# Mutating a minibinder against adenosylcobinamide kinase

The target was adenosylcobinamide kinase from Bacteroidota, or possibly one domain of it.

Target sequence: MIHYITGGERSGKSRYAQQLAESLTRAPIYLATSRIWDQDFQQRVDRHQADRDERWTTMEVEKHIGQVDVAQKVVVMDCVTLWLTNWYGDAKGDITSCLKDCKAELAQLFASAQQGTLIVISNEIGMGLHAQTETGRKFTELQGWINQYIAQRADKAVFMVSGLPLNLK

Starting binder: RKYRDLFFGDIEDEEAYEIYKQIREGMSEALDTGDYDLIEELLQLIADNEDILPIEVEIRLIIRLIIAKEILEYEKRKAQ

Modelled complex:
Amino acid sequence: MIHYITGGERSGKSRYAQQLAESLTRAPIYLATSRIWDQDFQQRVDRHQADRDERWTTMEVEKHIGQVDVAQKVVVMDCVTLWLTNWYGDAKGDITSCLKDCKAELAQLFASAQQGTLIVISNEIGMGLHAQTETGRKFTELQGWINQYIAQRADKAVFMVSGLPLNLK
Amino acid sequence: RKYRDLFFGDIEDEEAYEIYKQIREGMSEALDTGDYDLIEELLQLIADNEDILPIEVEIRLIIRLIIAKEILEYEKRKAQ
């Protein structure tokens, strides 16, 4: 079972994903794709996010999410955008190799998700304004293709607007 | 080693390191004070120095600035 949750910042994506995971299990897993510096940044950004309680297990996986076994588990991946920055940066902006390798990681992750529940959080980053640089344009393109790949394979897709879920599938 | 960062590796060029540091510090200030004009200035600073910044540094800074900008825009609308 694959849930795809997307929307803007402060749209309620993380809270929605948390509530969904907690409704499905007493032992949810949080898959953090950030680095330690990203976690400090994330705290400044999410000052009012509810703390996850003792039921939650956190796994930190910067790039190779395909090594995570979702079978018989409920896993929240937070988030696709920061995960892609790790791949894009390490590949020195080669979006062809990034797209191939990221799809391979997602395919592996999705394979075990058929026997579990995977909740994937992504962003709908704006296309026009942050495309002032070649790097920004190329990354925006990569994000768009990866989001389409995930959405096509998700069983459910939700767009968050001001804390309200809009069902897309 | 004199410009080491755990997440950005060693930035060996002194000019690139000073630009990186200015953007990182500016981003923290903008989030602390709610200053969107500073976010735009930092995005412009990245664009003006794209040929100097390592790609891995550039992309991590750009994406975080865009996220910060969206948050500050949301907070401004909510306060009205």

Every structure and binding outcome here comes from prediction, and nothing was measured.

## M27->L/I59->V/R64->F/K69->R

In the starting binder, M27 rested against target F41, and I59 against target Y88, T135 and F139. R64 lay on target W37 and F41 and formed a salt bridge with D38, while K69 had no consistent partner.

The modelled interface deteriorated. The variant could not be placed reliably, leaving no contacts to show which mutation was responsible.

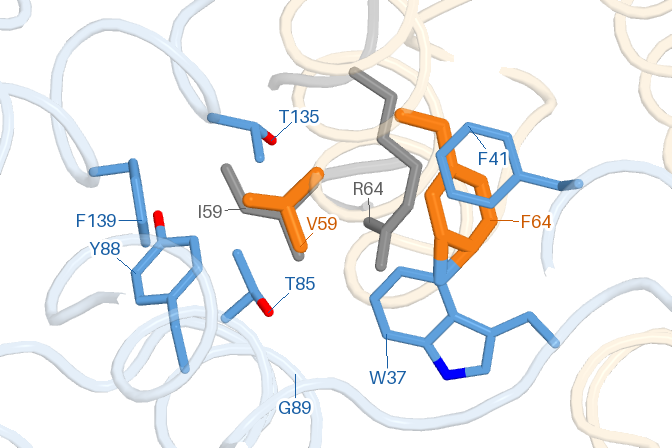
R64->F and I59->V near target W37, F41, Y88 and F139, with old side chains gray, new ones orange and target residues blue. Here and below, any dashes link polar atoms that lie close in one sampled model; only those that persist from model to model count as bonds in the text.

## R24->V/L31->W/E75->W

Binder L31 touched target F41, E75 only grazed target R10, and R24 made no lasting contact.

This variant was expected to be a much weaker binder, and its position was uncertain. Tryptophan may have been too bulky beside target F41, though that mutation was never tested alone.

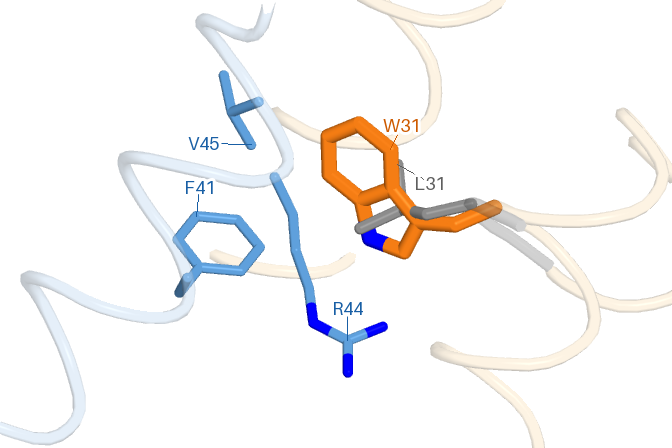
L31->W near target F41, R44 and V45, with the variant laid onto the earlier pose.

## R60->A/R64->F

Binder R60 paired with target D90 but also sat near the positively charged target R35. R64 bridged to target D38 and leaned on W37 and F41.

Together the mutations were predicted to destabilize the complex, and no dependable pose emerged. Losing both salt bridges at once may have been costly.

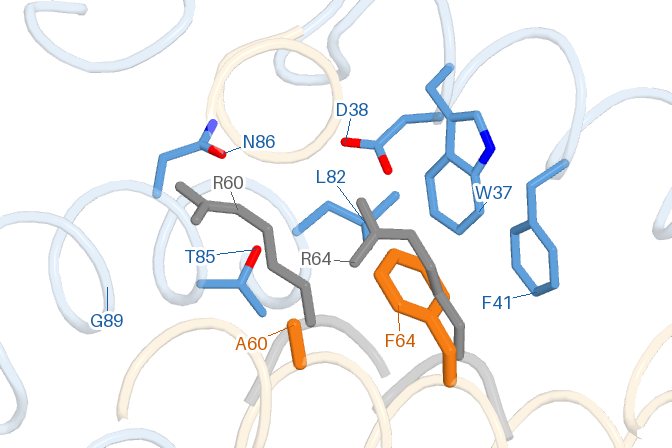
R64->F and R60->A near target W37, D38 and F41, overlaid on the earlier pose.

## L31->I/E50->F/E56->R/E58->R

Binder L31 sat against target F41. E50 hydrogen-bonded to the target backbone at E134 and T135, E58 to target T135, and E56 formed a salt bridge with target K92.

The modelled interface deteriorated sharply, with no convincing placement. Stripping out these acidic anchors and putting a positive charge near target K92 could explain it.

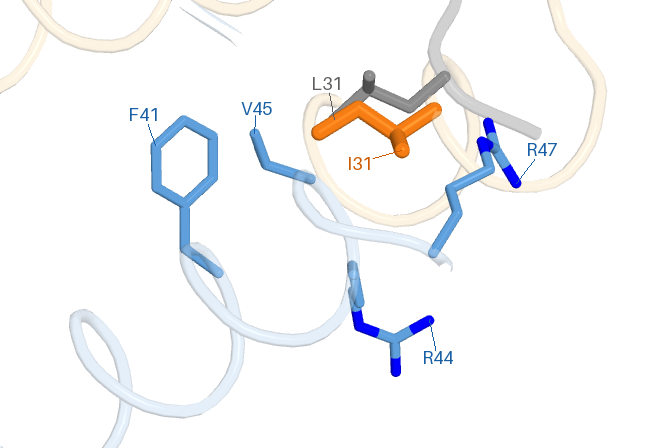
L31->I beside target F41, R44, V45 and R47.

## F7->Y/I67->F

Binder F7, in a loop, touched target W37. I67, on the third helix, contacted target E9 and F41.

The modelled interface improved, and this became the working design. Y7 kept target W37 and added R35. F67 gave up target F41 but reached T81, L82 and N123 as well as E9. Its larger ring probably filled that space better, although the two mutations share the credit.

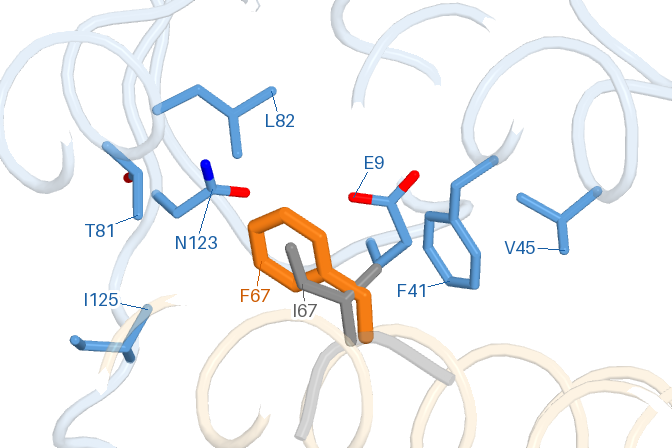
I67->F among target E9, F41, T81, L82 and N123.

## F8->I/E58->I

Binder F8 lay against target W37, and E58 hydrogen-bonded to target T135.

The prediction was for a weaker binder. I8 lost its hold on the target, and I58 still touched target T135 but could not hydrogen-bond to it. Either loss might have mattered.

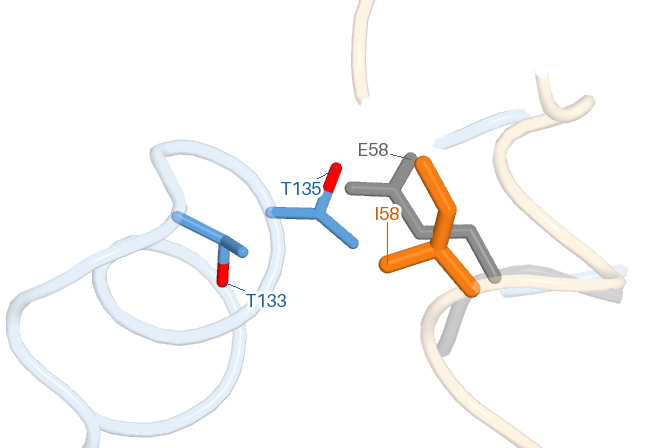
E58->I next to target T133 and T135.

## R60->M/R64->H/E75->Q

In the working design, R60 hydrogen-bonded to target N86, close to R35. R64 contacted target W37, F41 and D38, and E75 paired with target R47.

Predicted binding was essentially unchanged, so the mutations were not kept. M60 settled against target W37 and T85, H64 retained only F41, and Q75 hydrogen-bonded to H48. Binder R24 took over the salt bridge to target D38, perhaps offsetting the losses.

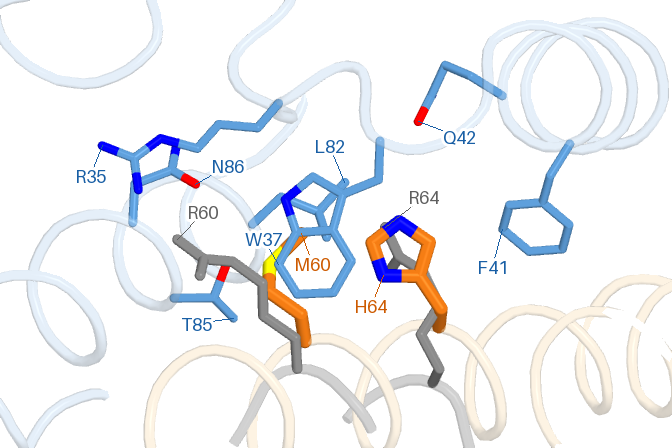
R64->H and R60->M near target W37, F41, T85 and N86.

## E58->D/R60->V

Binder E58 and R60 made hydrogen bonds to target T135 and N86, respectively.

This pair was predicted to destabilize the complex. D58 preserved its bond, whereas V60 touched only target W37. Methionine had also dropped the N86 bond without a net penalty, so valine's short reach, its poor fit to a helix or the shorter aspartate may have been at fault.

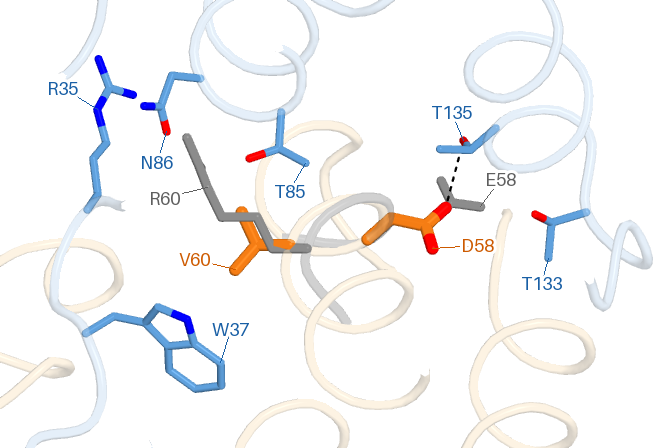
R60->V and E58->D with target W37, N86 and T135.

## L43->V/E58->I/I59->S

Binder L43 had no regular target contact, E58 bonded to target T135, and I59 nestled against target Y88, T135 and F139.

A far weaker binder was expected, and no pose could be trusted. E58->I had already appeared in a milder setback, so the extra damage may reflect a small polar serine facing aromatic rings, or an effect of V43 on the fold.

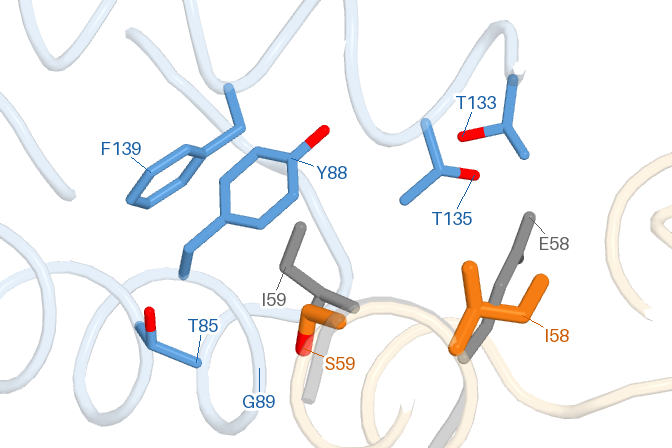
I59->S and E58->I near target Y88, T135 and F139.

## E56->N/F67->S/E70->L

Binder E56 touched target G89 and paired with K92. F67 contacted target E9, T81, L82 and N123, and E70 hydrogen-bonded to the backbone of target E9 despite their matching charges.

The modelled interface deteriorated badly, and the binder shifted. N56 lost the salt bridge, S67 touched only target F41, and L70 had no steady partner. Contacts with target W37, Y88 and F139 also slipped, suggesting that the replaced residues had helped hold the helix in position.

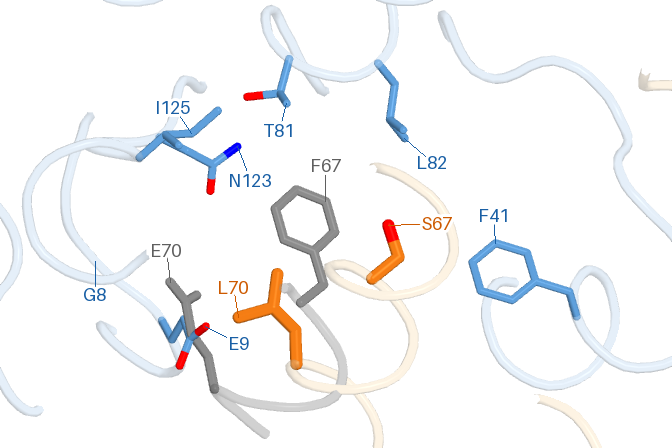
F67->S and E70->L near target E9, F41, T81 and N123.

## Y7->F/I55->E/I59->A/R60->K

Binder Y7 lay on target R35 and W37, and R60 bonded to target N86. I55 touched target Y88 and K92, while I59 met target Y88, T135 and F139.

These mutations were predicted to destabilize the complex severely, leaving its arrangement unresolved. Replacing both isoleucines plausibly removed the hydrophobic cover over target Y88.

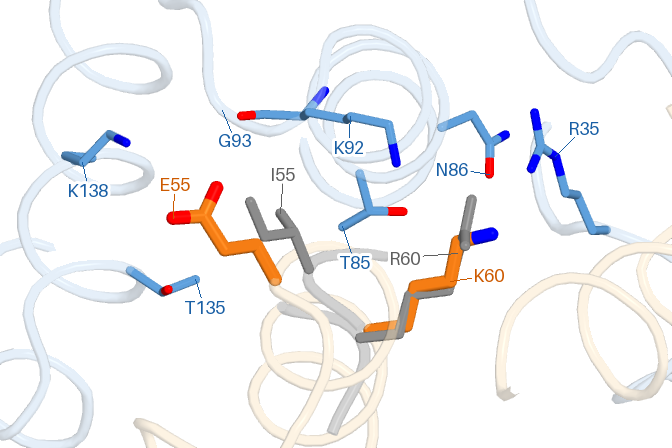
I55->E and R60->K near target R35, N86 and K92.

## S28->W/I66->L

Binder S28 hydrogen-bonded to target R44, and I66 had no persistent contact in the working design.

The modelled interface held level, and the working design stayed as it was. W28 traded the hydrogen bond for contact with target D40 and F41, while L66 reached target L129 and H130. The extra packing brought no evident net gain.

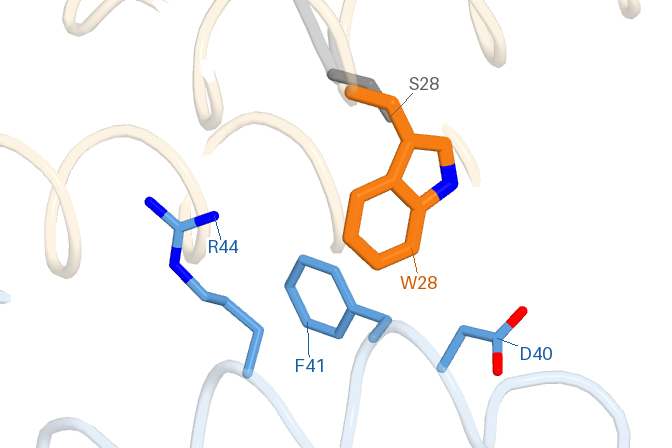
S28->W beside target D40, F41 and R44.

## I63->L/F67->N

Binder I63 sat against target T81, T85 and F139, and F67 against target E9, T81, L82 and N123.

The variant came out as a weaker predicted binder. L63 kept only target F139, and N67 only E9. As with serine, a small polar residue at 67 probably left space unfilled, though leucine's different branching may have contributed.

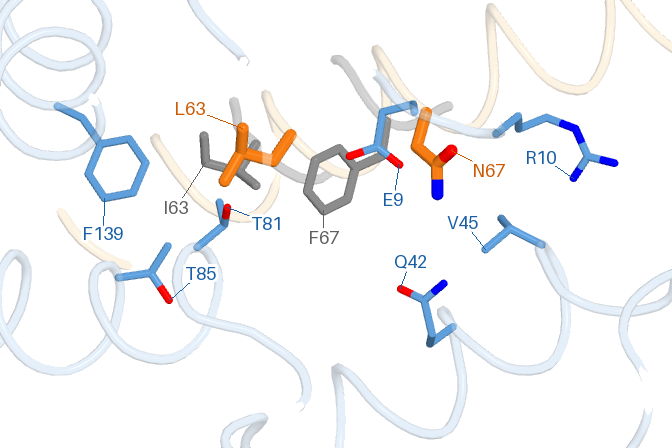
F67->N and I63->L near target E9, T81, T85 and F139.

## L6->E/S28->E/R64->F

Binder L6 made no stable target contact, and S28 bonded to target R44. R64 lay on target W37 and F41 while pairing with D38.

This combination was predicted to stabilize the complex and became the working design. E6 remained unengaged, E28 formed a salt bridge with target R44, and F64 fitted among target W37, D38, F41, Q42 and L82.

Aromatic packing and the new charge pair were both plausible gains. R64->F had appeared in two earlier setbacks, so its value probably depended on context: here F67 was present, and R60 and M27 were intact.

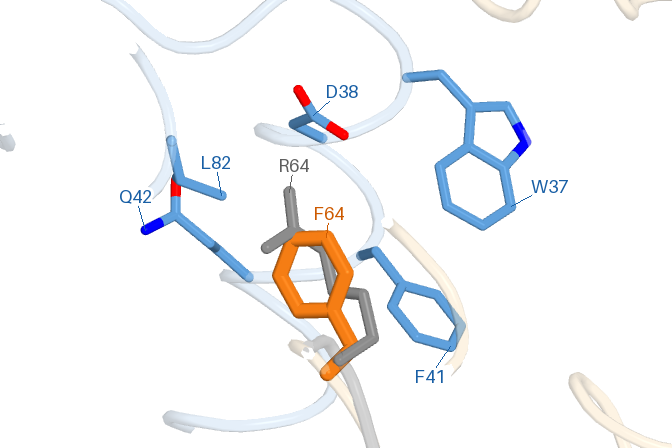
R64->F surrounded by target W37, D38, F41, Q42 and L82.

## I59->V/I62->L/I63->V/I66->A

Binder I59 contacted target T85, Y88, T135 and F139, I62 touched target T133 and T135, and I63 met target T81, T85 and F139. I66 had no reliable partner.

The modelled interface improved, and all four mutations entered the working design. Both valines kept their predecessors' partners, L62 retained target T135, and A66 just brushed target I125. Slimmer side chains may have let the helix seat more comfortably, but the contacts do not clearly explain the gain. I59->V had also been part of the unsuccessful first variant.

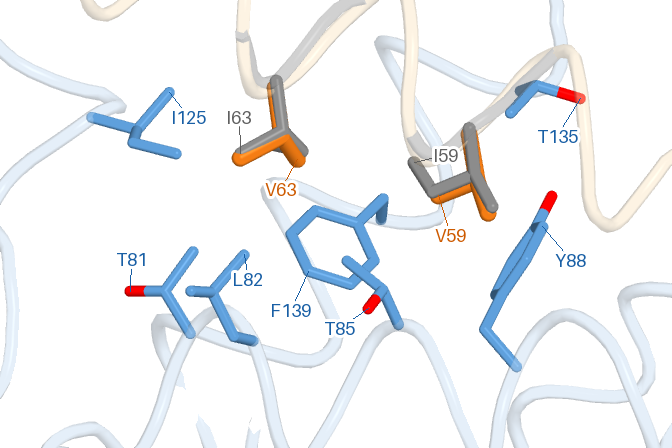
I63->V and I59->V facing target T81, T85, Y88 and F139.

## F8->R/E50->L/E56->L

Binder F8 rested on target W37, E50 bonded to the target backbone at E134 and T135, and E56 paired with target K92.

A weaker binder was predicted, and the mutations were dropped. R8 and L50 lost their contacts, while L56 kept only target G89. New hydrogen bonds, from binder D10 to target W37 and binder R60 to target T85, apparently did not compensate.

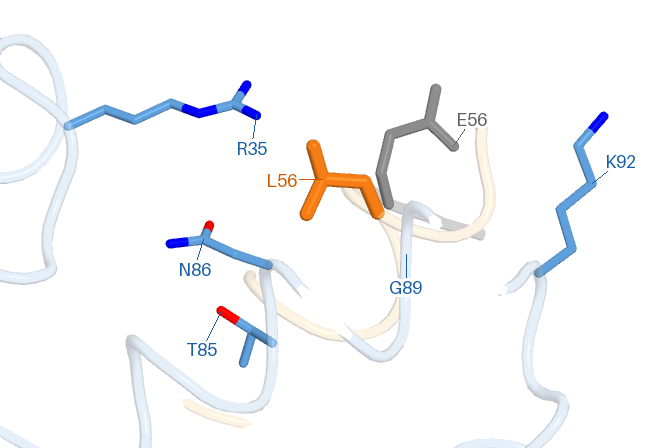
E56->L near target G89 and K92.

## What this target wants from a binder

The best design combined F7->Y/I67->F, L6->E/S28->E/R64->F and I59->V/I62->L/I63->V/I66->A. It was expected to be a much stronger binder than the start, with a confidently modelled interface.

Final binder: RKYRDEYFGDIEDEEAYEIYKQIREGMEEALDTGDYDLIEELLQLIADNEDILPIEVEVRLLVFLAFAKEILEYEKRKAQ

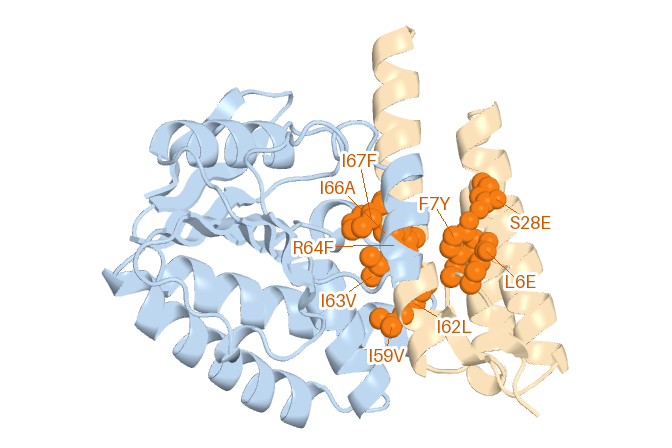
The final complex, with the target pale blue, the binder pale orange and side chains that differ from the start as orange spheres.

The predictions favor a hydrophobic face on the binder's third helix, with size matched to each site. Phenylalanine suited position 67, near target T81 and N123, and in the right context position 64, between target W37, F41 and L82. Valines at 59 and 63 were enough for target T85 and F139, with I55 covering Y88. Outside that helix, aromatics at 7 and 8 lay against target W37.

Around this core, the predictions favor keeping polar anchors: binder E50 and E58 at target E134 and T135, E56 at target K92, and E70 at the backbone of target E9. Positions 28 and 60 were more tolerant.

They argue against small polar residues at 67, shrinking 59 to alanine or serine, removing the ring at 8, and swapping those acidic anchors for hydrophobic or positive side chains. Because every variant combined mutations, these preferences are inferred from groups of changes.